A tryptophan on a helix of the target, a DUF3793 domain-containing protein from Eubacteriales, offers its broad ring to a binder. Hydrophobic side chains and a β-strand lie nearby. The binder is a 125-residue nanobody, numbered sequentially along its chain rather than by an antibody scheme. All structures here are models, and every effect on binding is a prediction drawn from them.

Target: MMECFCKSDTEEFMGWFVQLIAPVLTGAKPAEILSFPNNEKHKARLASIKTCIKLNSKLSFNEFSYCTKCTKLLIYNPNILDETLRDKRNIRFLIEQGYPREYSMDAFIKELMFKMQNGIIPDEIGVFLGYPLKDVMGFIGHASLKLTKVNGWRVYGDPRISDKKYNDFMEAKESIKKMLVHNSPNNILAVV

Starting nanobody: QVQLVESGGGLVQAGGSLRLSCAASGRPFSNSEYGWFRQAPGKEREFVAAIIWSAGLTYYADSVKGRFTISRDNAKNTVYLQMNSLKPEDTAVYYCAALLLASVFTDDPDVYDYWGQGTQVTVSS

Initially, CDR2 and CDR3 meet that tryptophan, target W16. CDR3 also runs along the strand at target S35, while CDR1 lies near target W153. Each variant is compared with the template, the best design so far.

## Variant 1

The predicted outcome of W53I/S54D/F105M is a loss of binding. In CDR2, I53 gives up the tryptophan's packing on target Y166, and D54 loses a backbone hydrogen bond to target K173. In CDR3, F105 rests against target F13, F36, P37, H42 and R45, whereas methionine only grazes the last two. Lost aromatic packing is a plausible cause.

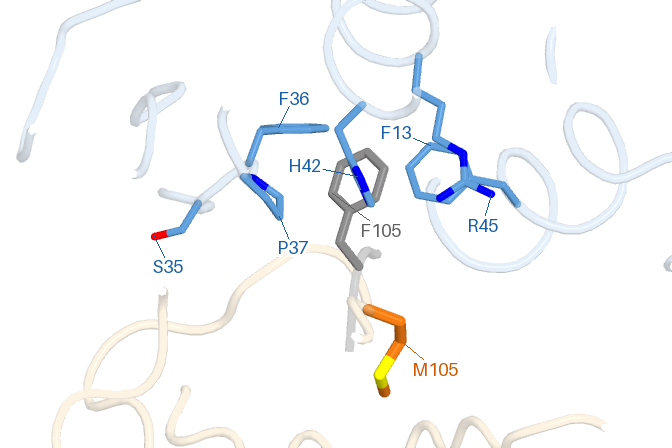
F105M near target F13, F36, P37, H42 and R45, with the old side chain gray, the new one orange and target residues blue. Throughout, dashed lines are the polar contacts of just the one model drawn; some don't hold up in repeat predictions, and the text doesn't count them.

## Variant 2

With L101M/D107L, predicted binding deteriorates sharply. Binder L101 packs on target I33, K72 and I121, while D107 has no steady partner. The variant cannot be placed reliably on the target, so the contacts do not reveal which replacement is responsible.

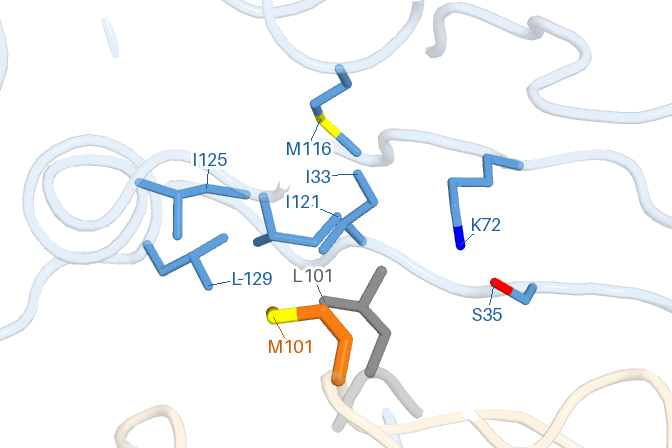
L101M near target I33, K72 and I121.

## Variant 3

The R27L/L99V/S103P variant is expected to lose much of its affinity. In the template, R27 lies on target F139, L99 brushes target S35, and S103 hydrogen-bonds to the S35 backbone. Proline cannot donate a hydrogen bond and constrains the loop, which may matter, but no dependable pose emerges to confirm this.

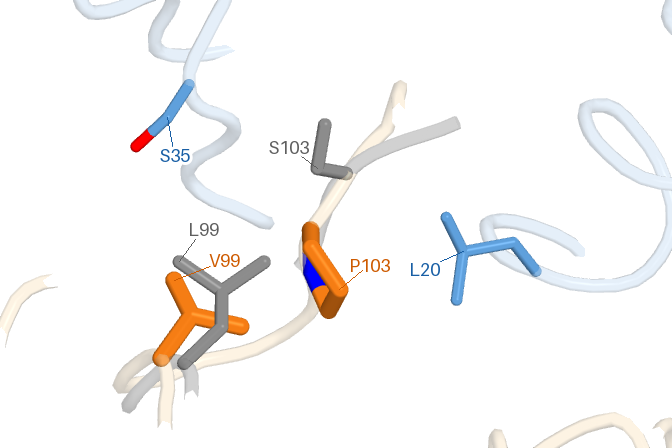
S103P and L99V near target L20 and S35.

## Variant 4

In silico, Y59R/D108G should lower affinity greatly. Binder Y59 packs against and hydrogen-bonds to target W16, while D108 touches target P37 and bonds to N39. Removing a ring and loosening CDR3 could both be costly, although the variant's binding mode is unresolved.

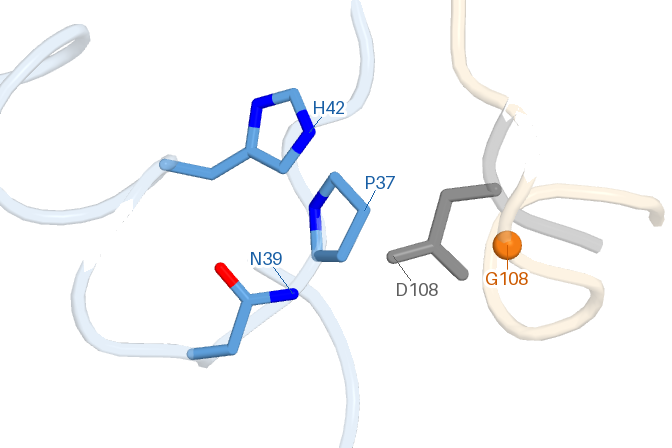
D108G near target P37, N39 and H42.

## Variant 5

Introduced into the template, S54V/L101D/D108Y severely impairs modeled binding. The replacements affect residues that contact target K173, I33 and N39, among others. Aspartate at 101 would bring a charge beside target I33 and I121, where shedding water is probably expensive. Without a trustworthy pose, this remains an inference.

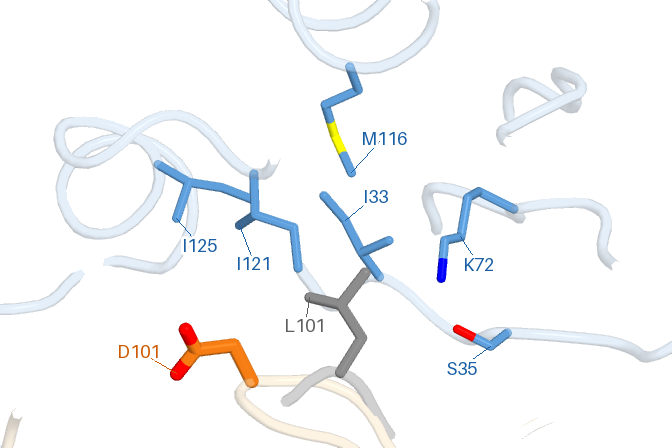
L101D near target I33, K72 and I121, with the variant laid onto the template's pose.

## Variant 6

Predicted binding by F105M/D110E trails that of the template. Binder F105 again loses its ring, while D110, which touches target K69, grows longer. The pose is uncertain. Both variants containing M105 fall behind, suggesting a preference for phenylalanine, though neither isolates it.

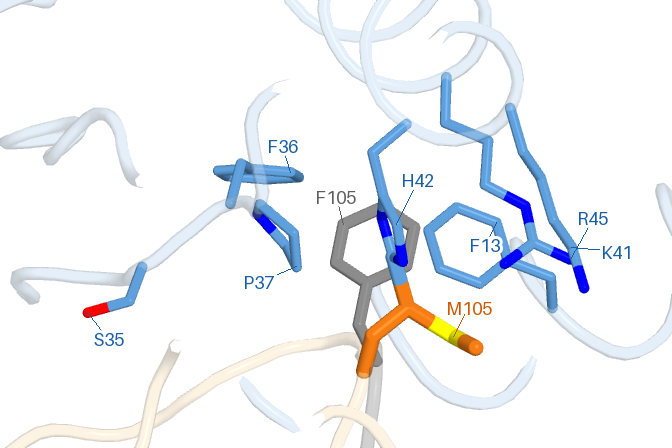
F105M near target F13, F36, P37 and H42.

## Variant 7

For S30D/L101F, the computed outcome is a large improvement. Binder S30 merely touches target W153, but D30 forms a salt bridge with target K29 and hydrogen bonds with Y131 and the G152 backbone. F101 keeps the leucine's contacts with target I33 and I121, trades K72 for I125, and bonds through its backbone to S35.

The pose shifts, bringing binder N31 to target E32. Charge pairing and fuller hydrophobic packing may both contribute. This variant becomes the template.

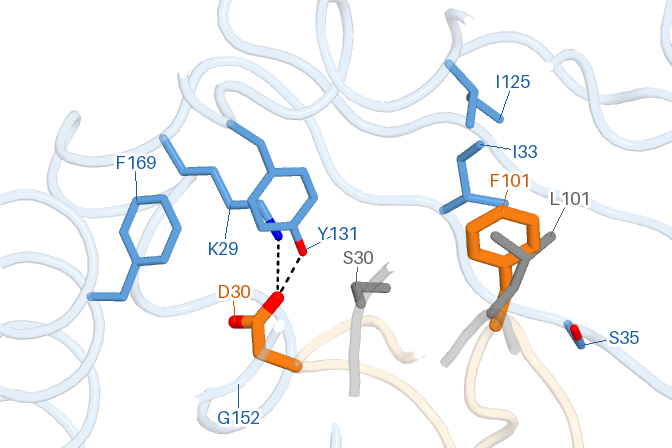
L101F and S30D near target K29, I33, S35, I125, Y131 and G152.

## Variant 8

With L99G/F101L, modeled binding falls steeply. Glycine removes the packing of binder L99 on target S35. The restored leucine at 101 reaches target I33 and I121 but loses I125 and the S35 hydrogen bond, and the pose moves. This supports a ring at 101, although the flexible glycine may share the blame.

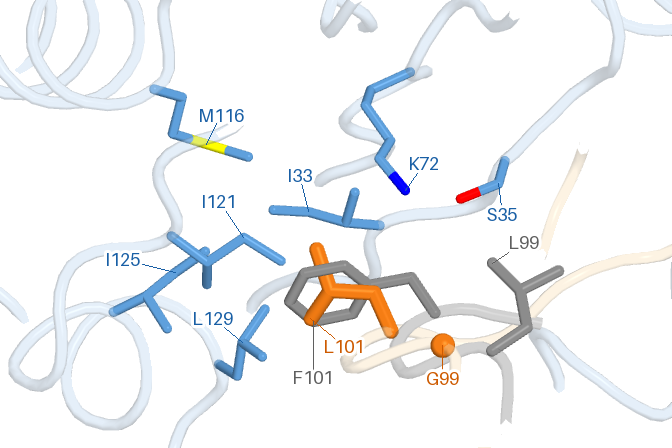
F101L and L99G near target I33, S35, I121 and I125.

## Variant 9

The V104L/D107E variant is predicted to gain affinity. Binder V104 packs on target F13 and W16. The longer leucine retains both and extends to F17, L20 and L34, while a backbone bond to target R45 disappears. Position 107 has no steady contact before or after, so better filling of this hydrophobic patch is the likelier explanation. Both replacements enter the template.

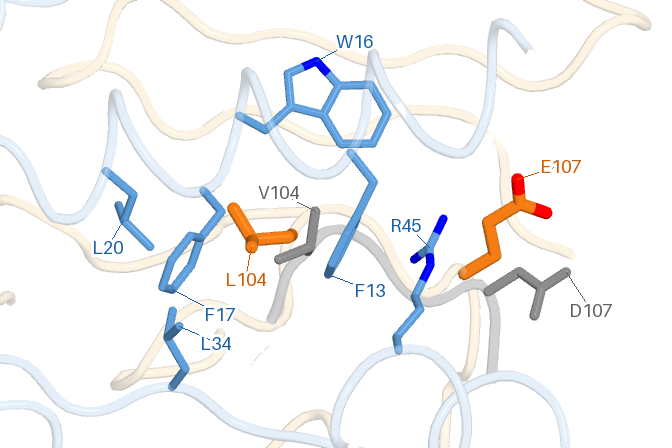
V104L and D107E with target F13, W16, F17, L20, L34 and R45.

## Variant 10

In silico, L57P/S103Y/D113T should weaken binding considerably. Proline at 57 still touches target W16, but Y103 loses the serine's packing on target S35, and T113 loses a marginal contact with target Y66. The pose shifts, perhaps because tyrosine is too bulky beside the strand or because proline reshapes CDR2.

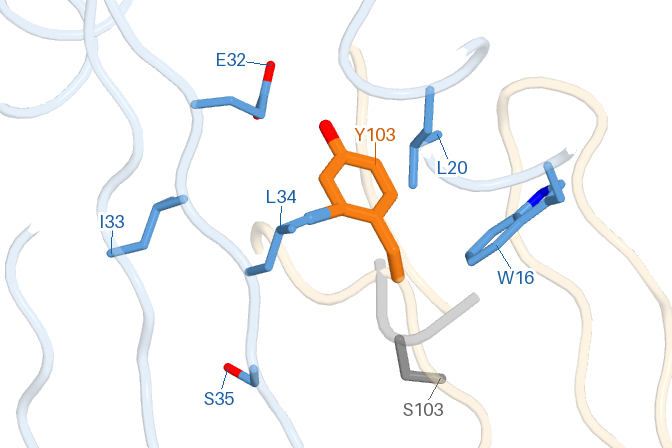
S103Y near target L20, I33, L34 and S35.

## Variant 11

The S54E/D113V pair reduces predicted binding. Glutamate converts the hydrogen bond from binder S54 to target K173 into a salt bridge, while V113 has no steady partner. Elsewhere, binder R27 loses its salt bridge with target D123. A new charge pair evidently need not improve the whole interface.

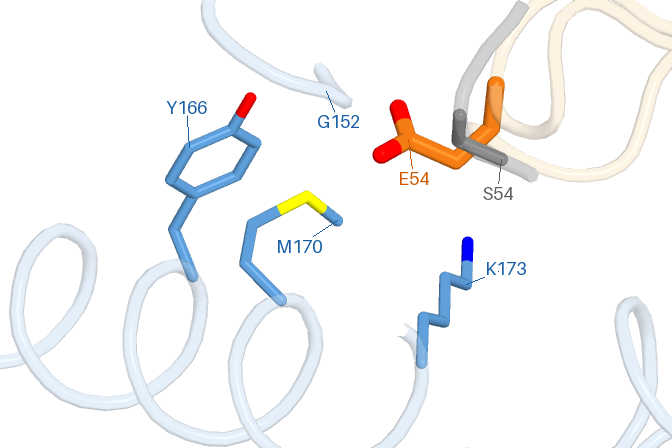
S54E near target Y166, M170 and K173.

## Variant 12

Computed binding by L99I/D113V falls far below that of the template. V113 now packs on target Y66, but I99 scarcely reaches target S35. The pose shifts, and binder D30 loses its links to target K29 and G152. Branching close to the backbone at 99 may disturb CDR3, although V113 also appears in the preceding, weaker variant.

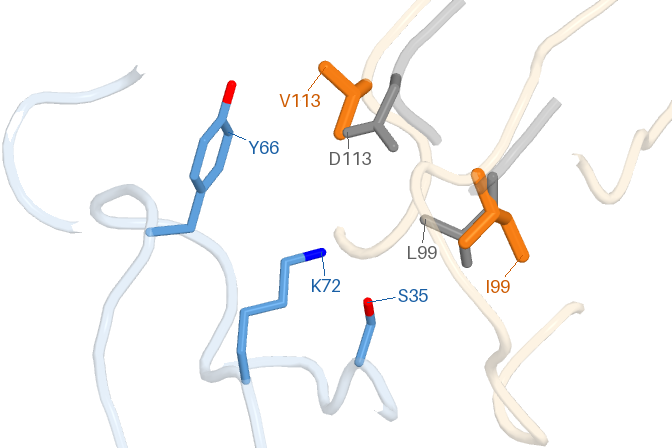
L99I and D113V near target S35, Y66 and K72.

## Variant 13

The modeled outcome of P28T/A55V/S103A is an improvement. In CDR1, position 28 exchanges packing on target R154 for W153. V55 packs on target K173, which alanine only skims, and A103 preserves the contact with target S35. Binder F29 also gains target L129. These modest adjustments cannot be credited separately, and all are carried forward.

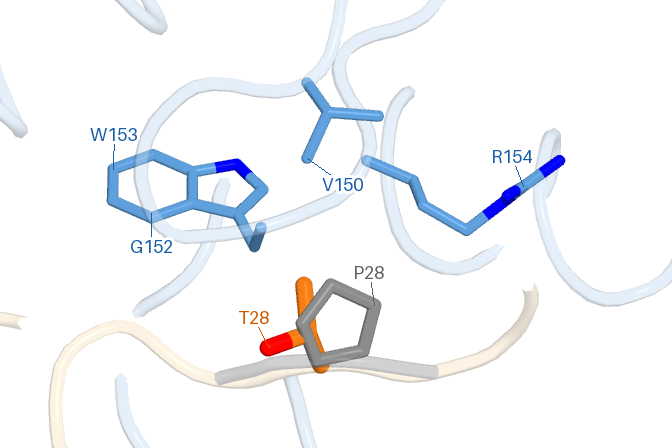
P28T near target V150, G152, W153 and R154.

## Variant 14

With A102H/A103S, predicted binding declines. Histidine keeps the alanine's backbone bond to target S35, packs on L20 and L34, and bonds to E32 and I33. The restored S103 bonds to the S35 backbone. However, the pose shifts, and binder T28 and F29 lose target W153 and L129. The local gains may come at the expense of CDR1.

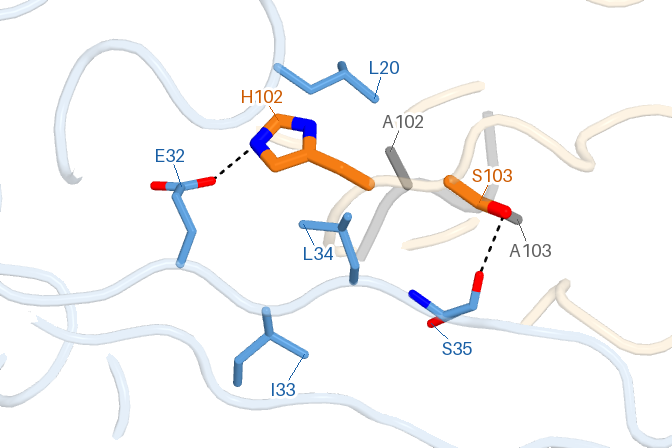
A102H and A103S near target L20, E32, I33, L34 and S35.

## Variant 15

The G26W/V55Q variant is expected to lose affinity. Binder G26 makes a backbone hydrogen bond to target R154, which tryptophan forfeits for glancing contacts. Glutamine likewise replaces the packing of V55 on target K173 with loose touches. Neither larger side chain appears to find a snug fit.

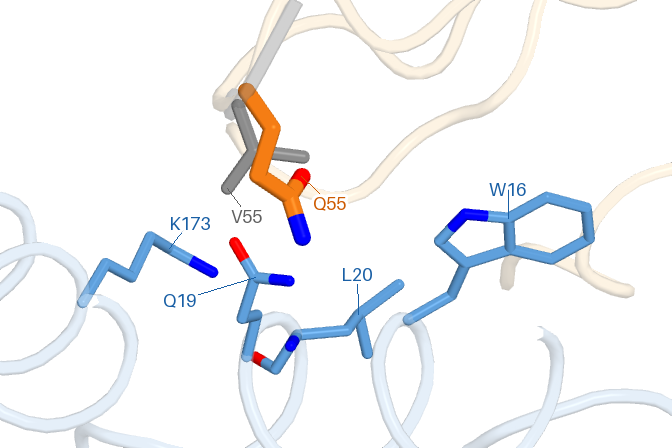
V55Q near target W16, Q19, L20 and K173.

## Variant 16

In silico, D30E/A102R should lower affinity greatly. Binder D30 pairs with both target K29 and K173. Glutamate retains K29 and reaches F169 and M170, but loses K173. R102 keeps the backbone bond to target S35 while placing a charged side chain against L20 and L34. Either the weakened charge pairing or this mismatch could explain the loss.

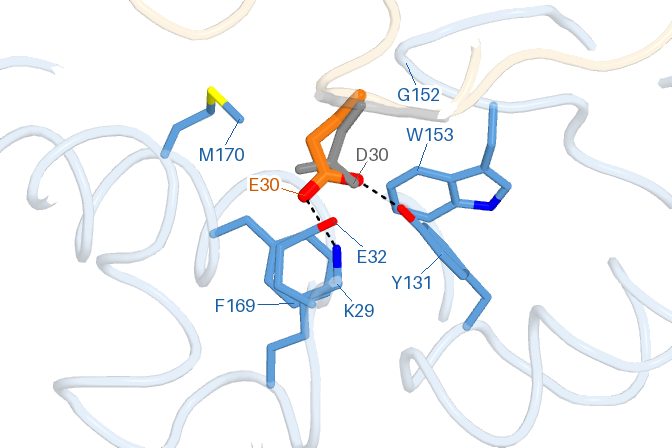
D30E near target K29, E32, Y131, G152, F169 and M170.

## What the target favors

The best design is variant 13, which carries P28T/S30D/A55V/L101F/S103A/V104L/D107E. It has a confidently modeled interface and is predicted to bind far better than the starting nanobody.

Final nanobody: QVQLVESGGGLVQAGGSLRLSCAASGRTFDNSEYGWFRQAPGKEREFVAAIIWSVGLTYYADSVKGRFTISRDNAKNTVYLQMNSLKPEDTAVYYCAALLFAALFTEDPDVYDYWGQGTQVTVSS

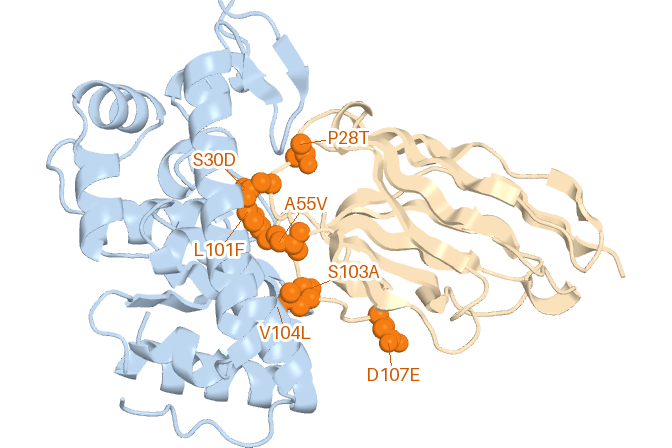
The final complex, with the target pale blue, the binder pale orange and side chains that differ from the start as orange spheres.

Because replacements come in groups, individual preferences remain inferences. The predictions favor hydrophobic anchors in CDR3: phenylalanine at 101 against target I33, M116, I121 and I125, and leucine at 104 against target F13, W16, F17, L20 and L34. Between them, small residues at 102 and 103 suit the strand at target S35. Binder L57, Y59 and F105 add further cover for target W16.

On the polar side, the models favor aspartate at 30, between target K29 and K173 and bonded to Y131 and G152. Serine at 54 and valine at 55 suit target K173, and glycine at 26 allows a backbone bond to target R154.

The predictions discourage charge at 101, bulk at 102 or 103, proline at 103, methionine at 105, and replacing L99. They also disfavor added contacts that pull CDR1 from its partners.